Side-chain swaps in a nanobody against a putative endonuclease

The nanobody in this study covers a surface of a putative endonuclease from Marinoscillum furvescens where β-strands meet the helices near the C-terminus. The strands present aromatic side chains, the helices add methionine and leucine, and charged residues lie around them. Nothing here was measured in the laboratory: both the structures and the effects on binding are computed predictions.

The target sequence, which may be one domain of the protein, is MKGGYVYIITNKNNTVLYTGVTSNLYARINQHRDGVNPGFTKRYNCKKLVYWEFLETITSAIHREKRLKKYTRLMKENLINQMNPEWDDLYDSIEEMQ

The starting nanobody is QVQLVESGGGLVQAGGSLRLSCAASGYTGGIFAMGWFRQAPGKEREGVAAMGSVTGSTLYADSVKGRFTISRDKGKNTVYLQMDSLKPEDTATYYCAAFGRDSSGRFRFHWGQGTQVTVSS

Modelled complex:
């Protein structure tokens, strides 16, 4: 299935949130966990996947990601809490998708 | 314990329709997403359709777009796949899948046992 994923990752202490978009969620989260990508997520050590959703096309996912990046912290927390109130790392569960 | 139970498979002529159902039970929290995968003998399993709980977004394989429709009952953990204009190439075992928090408290991807769809020419 082709499409896009919008996701939120955070640091160990849940103090820094990063919103991203990708066509391959498992591969992208592995890149974040390995710390190989330069930029914000490496700088703030964001490796814990706390939220994801999919959209029909990568274009739709890019538009959704742009909207989510404009959310306040509270709005992102509400989105996370709706489905993942314990803020568990979802990485192991998406690994099963491979 | 989590269970996904598929129904609605069978034998149908090309151009015909089938409606698959999948009922999920045993989740202790919300289900993030539900969907359908299929596998024909000698082929890789492929995603067919999925629906996300938060946005209601749907995702379809290119090969089924415009012919298949995924839907879900509000308040129920039941997802449907309406399959129209069926082709022999759609012959496969169809599996329901769901992602959610199970009775052990872990987020997991769970699979049904599958239902056979056979499309005759």
């Amino acid at each position: 299935m082709k499409g896009g994923y919008v996701y939120i990752i955070t640091n160990k202490n849940n103090t820094v949130l990063y919103t991203g978009v990708t066509s391959n969620l498992y591969a992208r989260i592995n890149q974040h966990r390995d710390g190989v990508n330069p930029g914000f997520t490496k700088r703030y050590n964001c490796k814990k996947l706390v939220y994801w959703e999919f959209l029909e096309t990568i274009t739709s996912a890019i538009h959704r990601e742009k909207r989510l990046k404009k959310y306040t912290r509270l709005m992102k927390e509400n989105l996370i809490n709706q489905m993942n109130p314990e803020w568990d790392d979802l990485y192991d569960s998406i690994e099963e998708m491979q | 314990q989590v269970q996904l139970v598929e129904s609605g498979g069978g034998l149908v002529q090309a151009g015909g329709s089938l409606r698959l159902s999948c009922a999920a039970s045993g989740y202790t929290g919300g289900i993030f997403a539900m969907g359908w995968f299929r596998q024909a003998p000698g082929k890789e399993r492929e995603g067919v359709a999925a629906m996300g709980s938060v946005t209601g977004s749907t995702l379809y394989a290119d090969s089924v777009k415009g012919r298949f429709t995924i839907s879900r009952d509000k308040g129920k953990n039941t997802v449907y796949l309406q399959m129209d204009s069926l082709k022999p190439e759609d012959t496969a075992t169809y599996y329901c899948a769901a992602f959610g928090r199970d009775s052990s408290g872990r987020f997991r991807f769970h699979w049904g046992q599958g239902t056979q769809v056979t499309v005759s020419s």

Residues are numbered sequentially along each chain, without an antibody numbering scheme. At the outset, binder F32 in CDR1 rests against target Y51 and M83. CDR2 covers target F54 and its surroundings, while CDR3 reaches target W52 and the stretch from M83 to M97. Each variant is built on the best design so far, called the template, and is compared with it.

The swap G52V, in CDR2, is predicted to be harmful. The glycine only grazes target F54, and with valine in its place the model cannot settle on a bound arrangement. Glycine fits tight spaces and allows backbone angles that a β-branched residue resists, so either crowding or strain could be responsible. The template keeps G52.

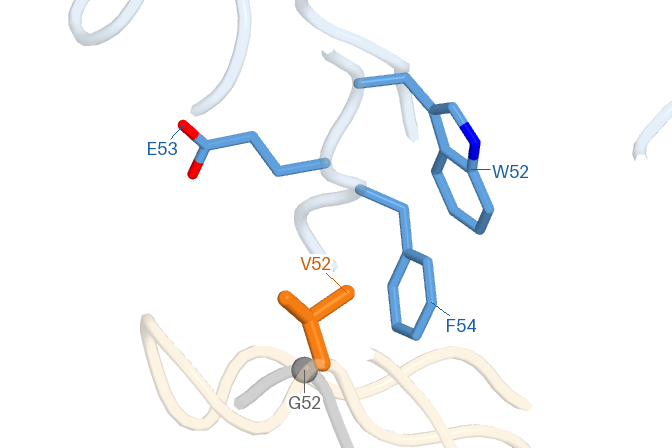
G52V beside target W52, E53 and F54, with the old side chain in gray, the new one in orange and target residues in blue. The close-ups each come from a single predicted structure, whose polar contacts are dashed; the text counts only contacts that most of the models share.

G105Y, in CDR3, leaves predicted affinity about where it was. Glycine and tyrosine alike make only glancing contact with target D88. The large ring appears to find no surface to lie against, and the swap is not retained.

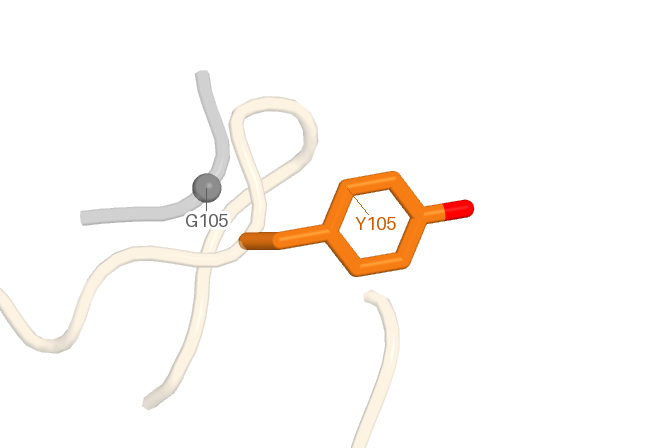
G105Y, with no target residue near enough to be drawn.

In CDR1, G30I is predicted to be harmless but no help. The position brushes target M83 before and after the swap. A hydrophobic side chain generally pays only when it becomes buried, and this one seems to remain at the margin. G30 stays.

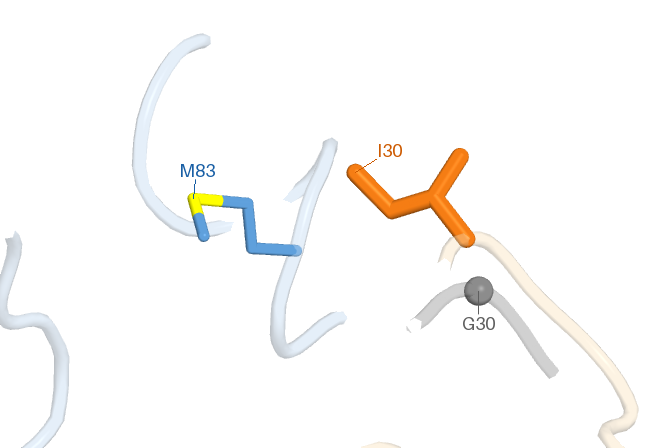
G30I and target M83.

With F107Y, in CDR3, predicted affinity rises. The phenylalanine lies against target M83, N84 and L90. Tyrosine keeps the contacts with N84 and L90 and forms a hydrogen bond to the backbone of M83. The likely benefit is that its hydroxyl finds a polar partner while the ring stays against the target. A salt bridge between binder framework residue D62 and target K2 disappears, but the balance is still favorable, and Y107 enters the template.

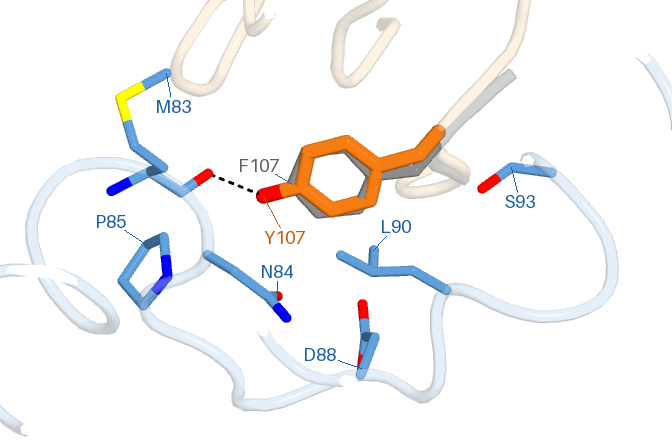
F107Y among target M83, N84, P85, D88, L90 and S93.

F99I, also in CDR3, comes out ahead in the prediction. Isoleucine preserves the phenylalanine's contacts with target W52 and S93 and also reaches M97. Further along the loop, binder R106 gains a salt bridge to target D92, and binder R108 settles against target E96 and pairs with its charge. The smaller hydrophobic side chain may let the whole loop sit better against the helical part of the site. I99 is carried forward.

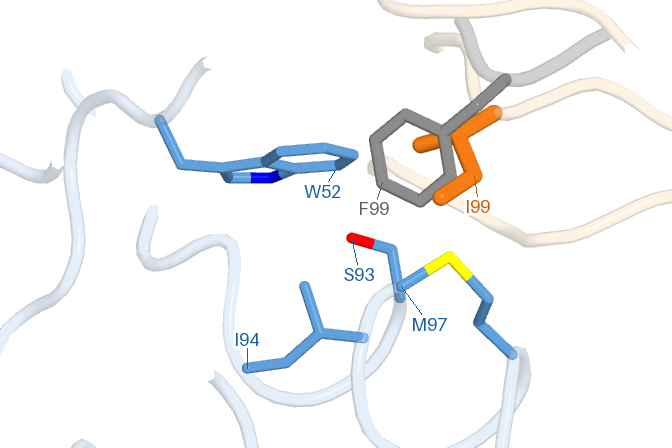
F99I with target W52, S93, I94 and M97.

The CDR1 variant F32S is less likely to bind, by the model. In the current template the phenylalanine touches target Y51, W52, M83 and L90, a hydrophobic cluster that joins strand and helix. Serine retains only M83. It is probably too short and too polar to cover this patch, and the swap is rejected.

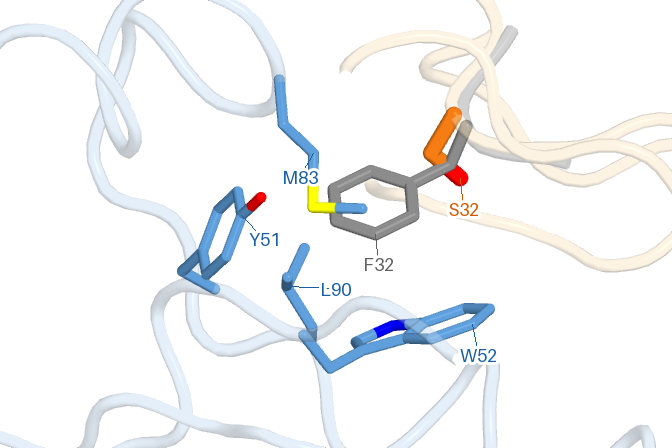
F32S facing target Y51, W52, M83 and L90.

G105D makes no appreciable difference to the calculation. Like the glycine, the aspartate only skims target D88. Two acids held close together should repel, so the lack of a penalty suggests that they stay apart. With tyrosine also tolerated, binder position 105 looks peripheral, and it remains glycine.

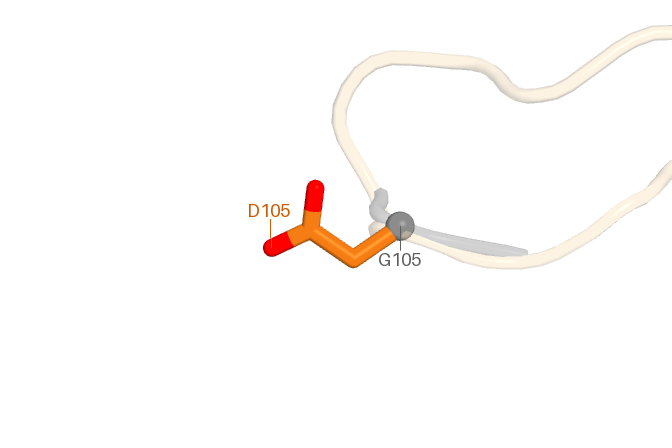
G105D, shown without target residues because none lies close enough.

The calculation favors F32Y. The ring still rests on target W52, M83 and L90, and the residue now forms a hydrogen bond to the backbone of W52. Its contact with target Y51 lapses, as does that between binder I99 and target M97. As at position 107, the advantage seems to come from adding a backbone hydrogen bond while retaining an aromatic surface. This variant becomes the template.

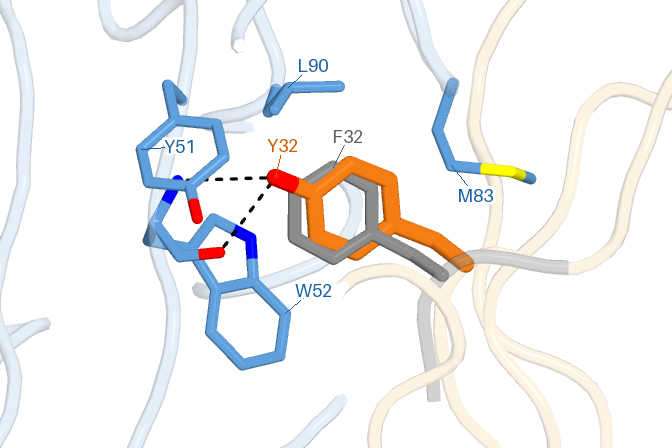
F32Y within the group formed by target Y51, W52, M83 and L90.

Predicted affinity falls with F109L, in CDR3. Leucine has the same partners as phenylalanine, lying against target E96 and M97 and keeping a backbone hydrogen bond to E96. Elsewhere, binder I99 regains target M97, while framework residue R45 loses a hydrogen bond to the backbone of target Q98. These changes do not clearly explain the result, though a flat ring may cover the methionine more fully than leucine can. F109 is kept.

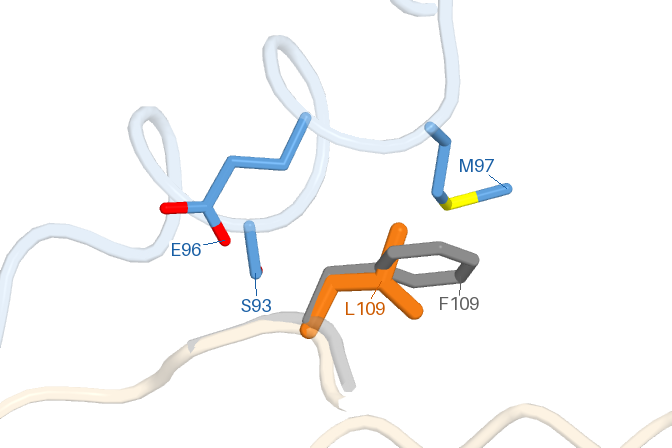
F109L next to target S93, E96 and M97.

At the neighboring position, R108W is strongly disfavored by the calculation. The arginine lies along target E96 and forms a salt bridge with it, whereas the tryptophan variant has no reliable placement on the target. Tryptophan removes the positive charge and puts a broad, rigid ring beside an acidic residue. Either change could contribute, and the template retains R108.

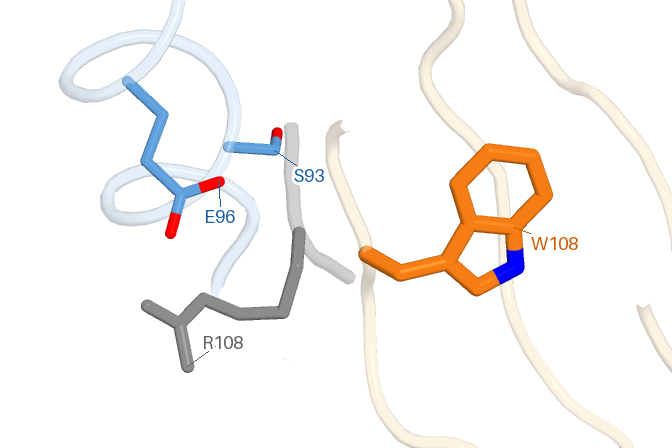
R108W near target S93 and E96.

Y32N comes out far behind in the prediction. Asparagine still touches target W52 and hydrogen-bonds to its backbone, but it loses the tyrosine's contacts with M83 and L90. The return of the contact between binder I99 and target M97 does not compensate. Taken with the serine result, this suggests that position 32 needs hydrophobic bulk, and that the hydrogen bond is no substitute for it. Y32 stays in the template.

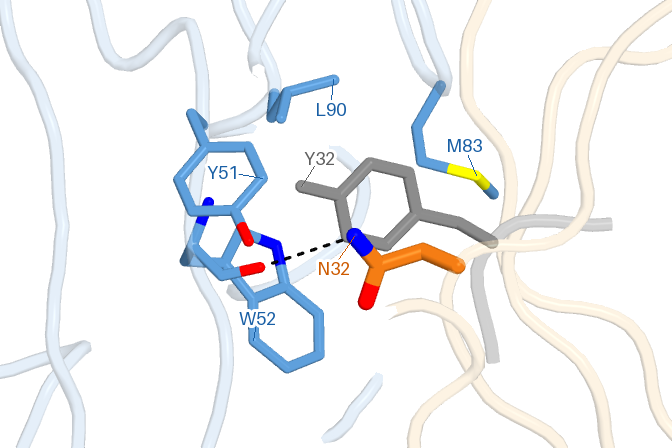
Y32N with target Y51, W52, M83 and L90.

The CDR3 swap R101A is predicted to be very harmful. In the template, the arginine lies against target E86 and forms salt bridges with both E86 and D88, while alanine makes no lasting contact. The losses spread: binder S53 leaves target M83, binder L59 leaves target E56, and binder R108 no longer lies as closely along target E96. The long, positively charged side chain thus appears to anchor CDR3 to an acidic loop and to help position the rest of the binder. R101 is retained.

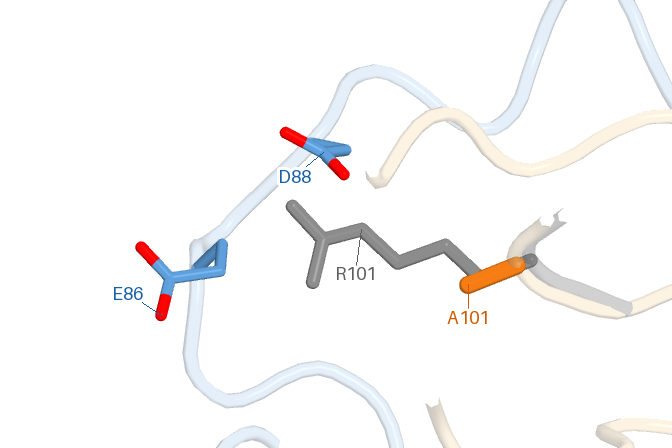
R101A opposite target E86 and D88.

The double variant I31K/F109S is much less likely to bind, by the model. Binder I31, in CDR1, has only a slight contact with target M83, whereas F109 engages target E96 and M97. With both replaced, no dependable complex emerges. Loss of the ring at 109 is a plausible cause, since even leucine is disfavored there, but the new lysine near a methionine may also matter. Their effects cannot be separated, and neither swap is adopted.

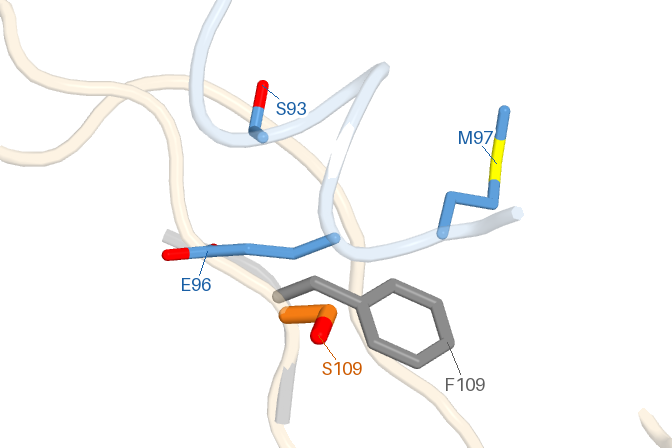
F109S, from the double variant laid onto the template's pose, with target S93, E96 and M97.

S53T, in CDR2, lowers predicted affinity. Serine sits against target M83, but threonine, although larger, makes only marginal contact with it. The extra methyl group may force a less suitable orientation of the side chain or loop, a reminder that added volume need not mean added contact. The template keeps S53.

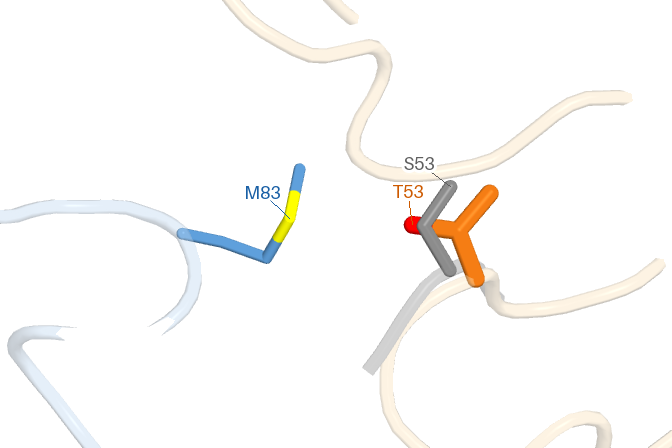
S53T beside target M83.

R108K comes out about level with the template in the prediction. Lysine gives up the arginine's contact and salt bridge with target E96 and merely brushes S93. The backbone hydrogen bond from binder F109 to E96 is lost too, along with the bond from binder R45 to target Q98, while binder I99 regains target M97. These interactions are evidently dispensable in this variant. The penalty for tryptophan at 108 therefore probably reflects its bulk or the loss of positive charge more than the loss of one particular salt bridge. With no gain from lysine, R108 stays.

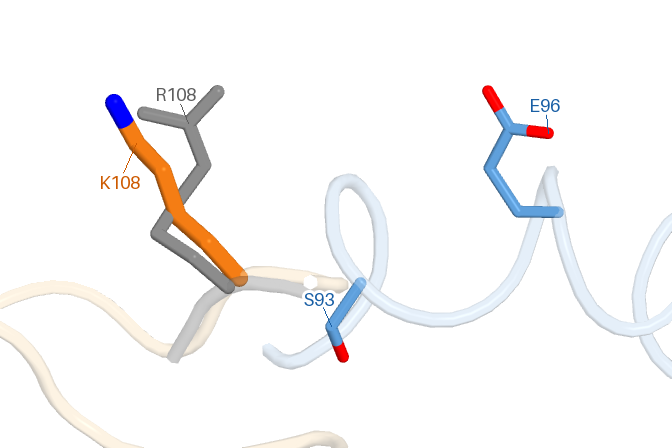
R108K with target S93 and E96.

The CDR1 swap I31V is neutral in the calculation. Both side chains lie at the fringe of target M83, so trimming one carbon removes little from the interface. I31 is left in place.

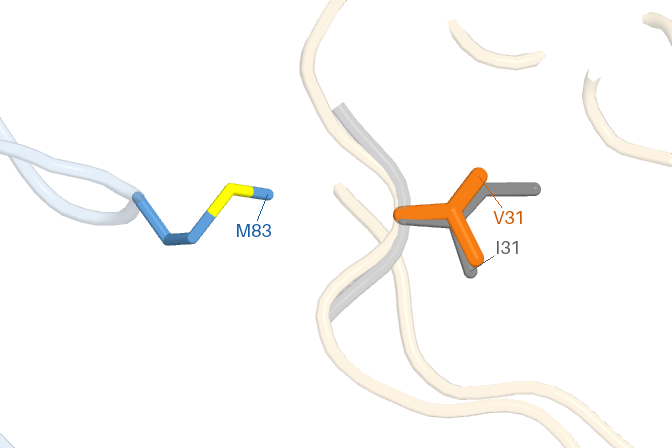
I31V and target M83.

With A50D, in CDR2, predicted affinity falls sharply. The alanine's methyl group rests on target F54, and with aspartate the model finds no convincing way to dock the nanobody. Burying a carboxylate against an aromatic ring would strip away its water without supplying a compensating charge, which is a likely reason for the penalty. A50 is kept.

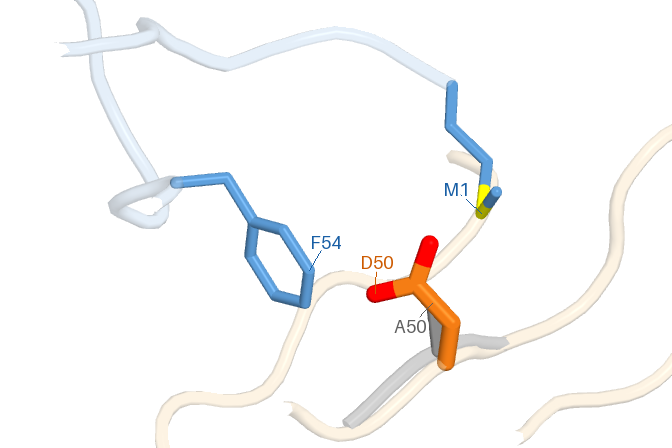
A50D, laid onto the template's pose, with target M1 and F54.

Y32W/L59M, which changes CDR1 and CDR2 together, is more likely to bind, by the model. Tryptophan keeps the hydrogen bond to the backbone of target W52 and the contacts with W52, M83 and L90, and it extends to Y51 and N84. At binder position 59, leucine touches target M1, F54 and E56. The more flexible methionine gives up E56, retains M1 and F54, and spreads over K2, G3 and Y5.

Around these swaps, binder R101 gains a hydrogen bond to target N84 and binder Y107 closes against target M83, while binder S53 and S57 lose their contacts with target M83 and F54, respectively. Both new side chains cover more of the target, but neither is tested alone, so the credit belongs to the pair. Both are carried forward.

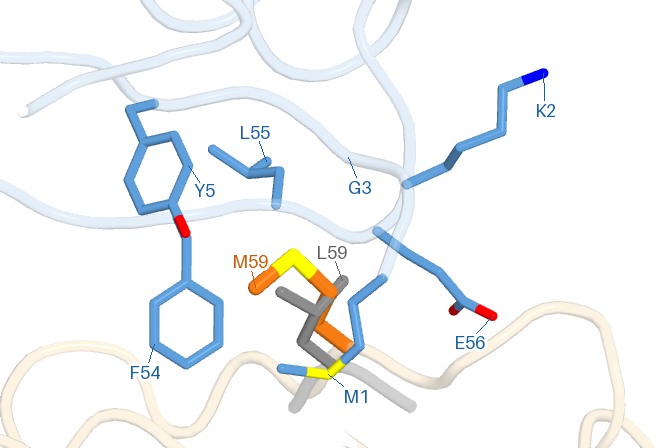
L59M, from the double variant, with target M1, K2, G3, Y5, F54, L55 and E56.

This is the best design of the series. It differs from the start by F32W/L59M/F99I/F107Y and comes out far ahead of it in the prediction, with an interface that is modelled with confidence.

Its sequence is QVQLVESGGGLVQAGGSLRLSCAASGYTGGIWAMGWFRQAPGKEREGVAAMGSVTGSTMYADSVKGRFTISRDKGKNTVYLQMDSLKPEDTATYYCAAIGRDSSGRYRFHWGQGTQVTVSS

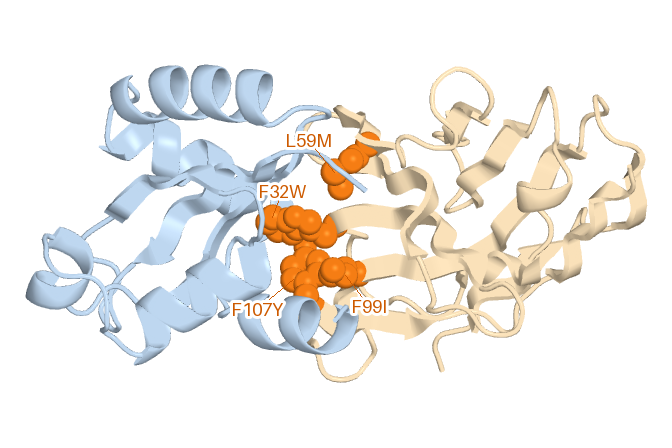
The whole final complex, with the target in pale blue, the binder in pale orange and the side chains that differ from the start as orange spheres.

The predictions favor a binder that fills the hydrophobic patch around target Y51, W52, M83 and L90 while forming hydrogen bonds to the nearby backbone. That means a large aromatic residue at binder position 32, tyrosine or, in combination with M59, tryptophan, and a tyrosine at 107. Isoleucine is preferred to phenylalanine at 99, against target W52 and S93, whereas phenylalanine is preferred to leucine at 109, against target M97. Over target F54, the favored design has a small nonpolar residue at 50, glycine at 52 and a methionine at 59 that reaches the target's N-terminus.

The acidic part of the site is best met with positive charge, most clearly arginine at binder position 101, facing the loop that carries target E86 and D88. Binder R106 pairs with target D92, and either arginine or lysine serves at 108. The swaps G30I, I31V, G105Y and G105D, all at the margin, offer no predicted gain. The calculations argue against small polar residues at 32, aspartate at 50, valine at 52, threonine at 53, tryptophan at 108 and removal of the arginine side chain at 101.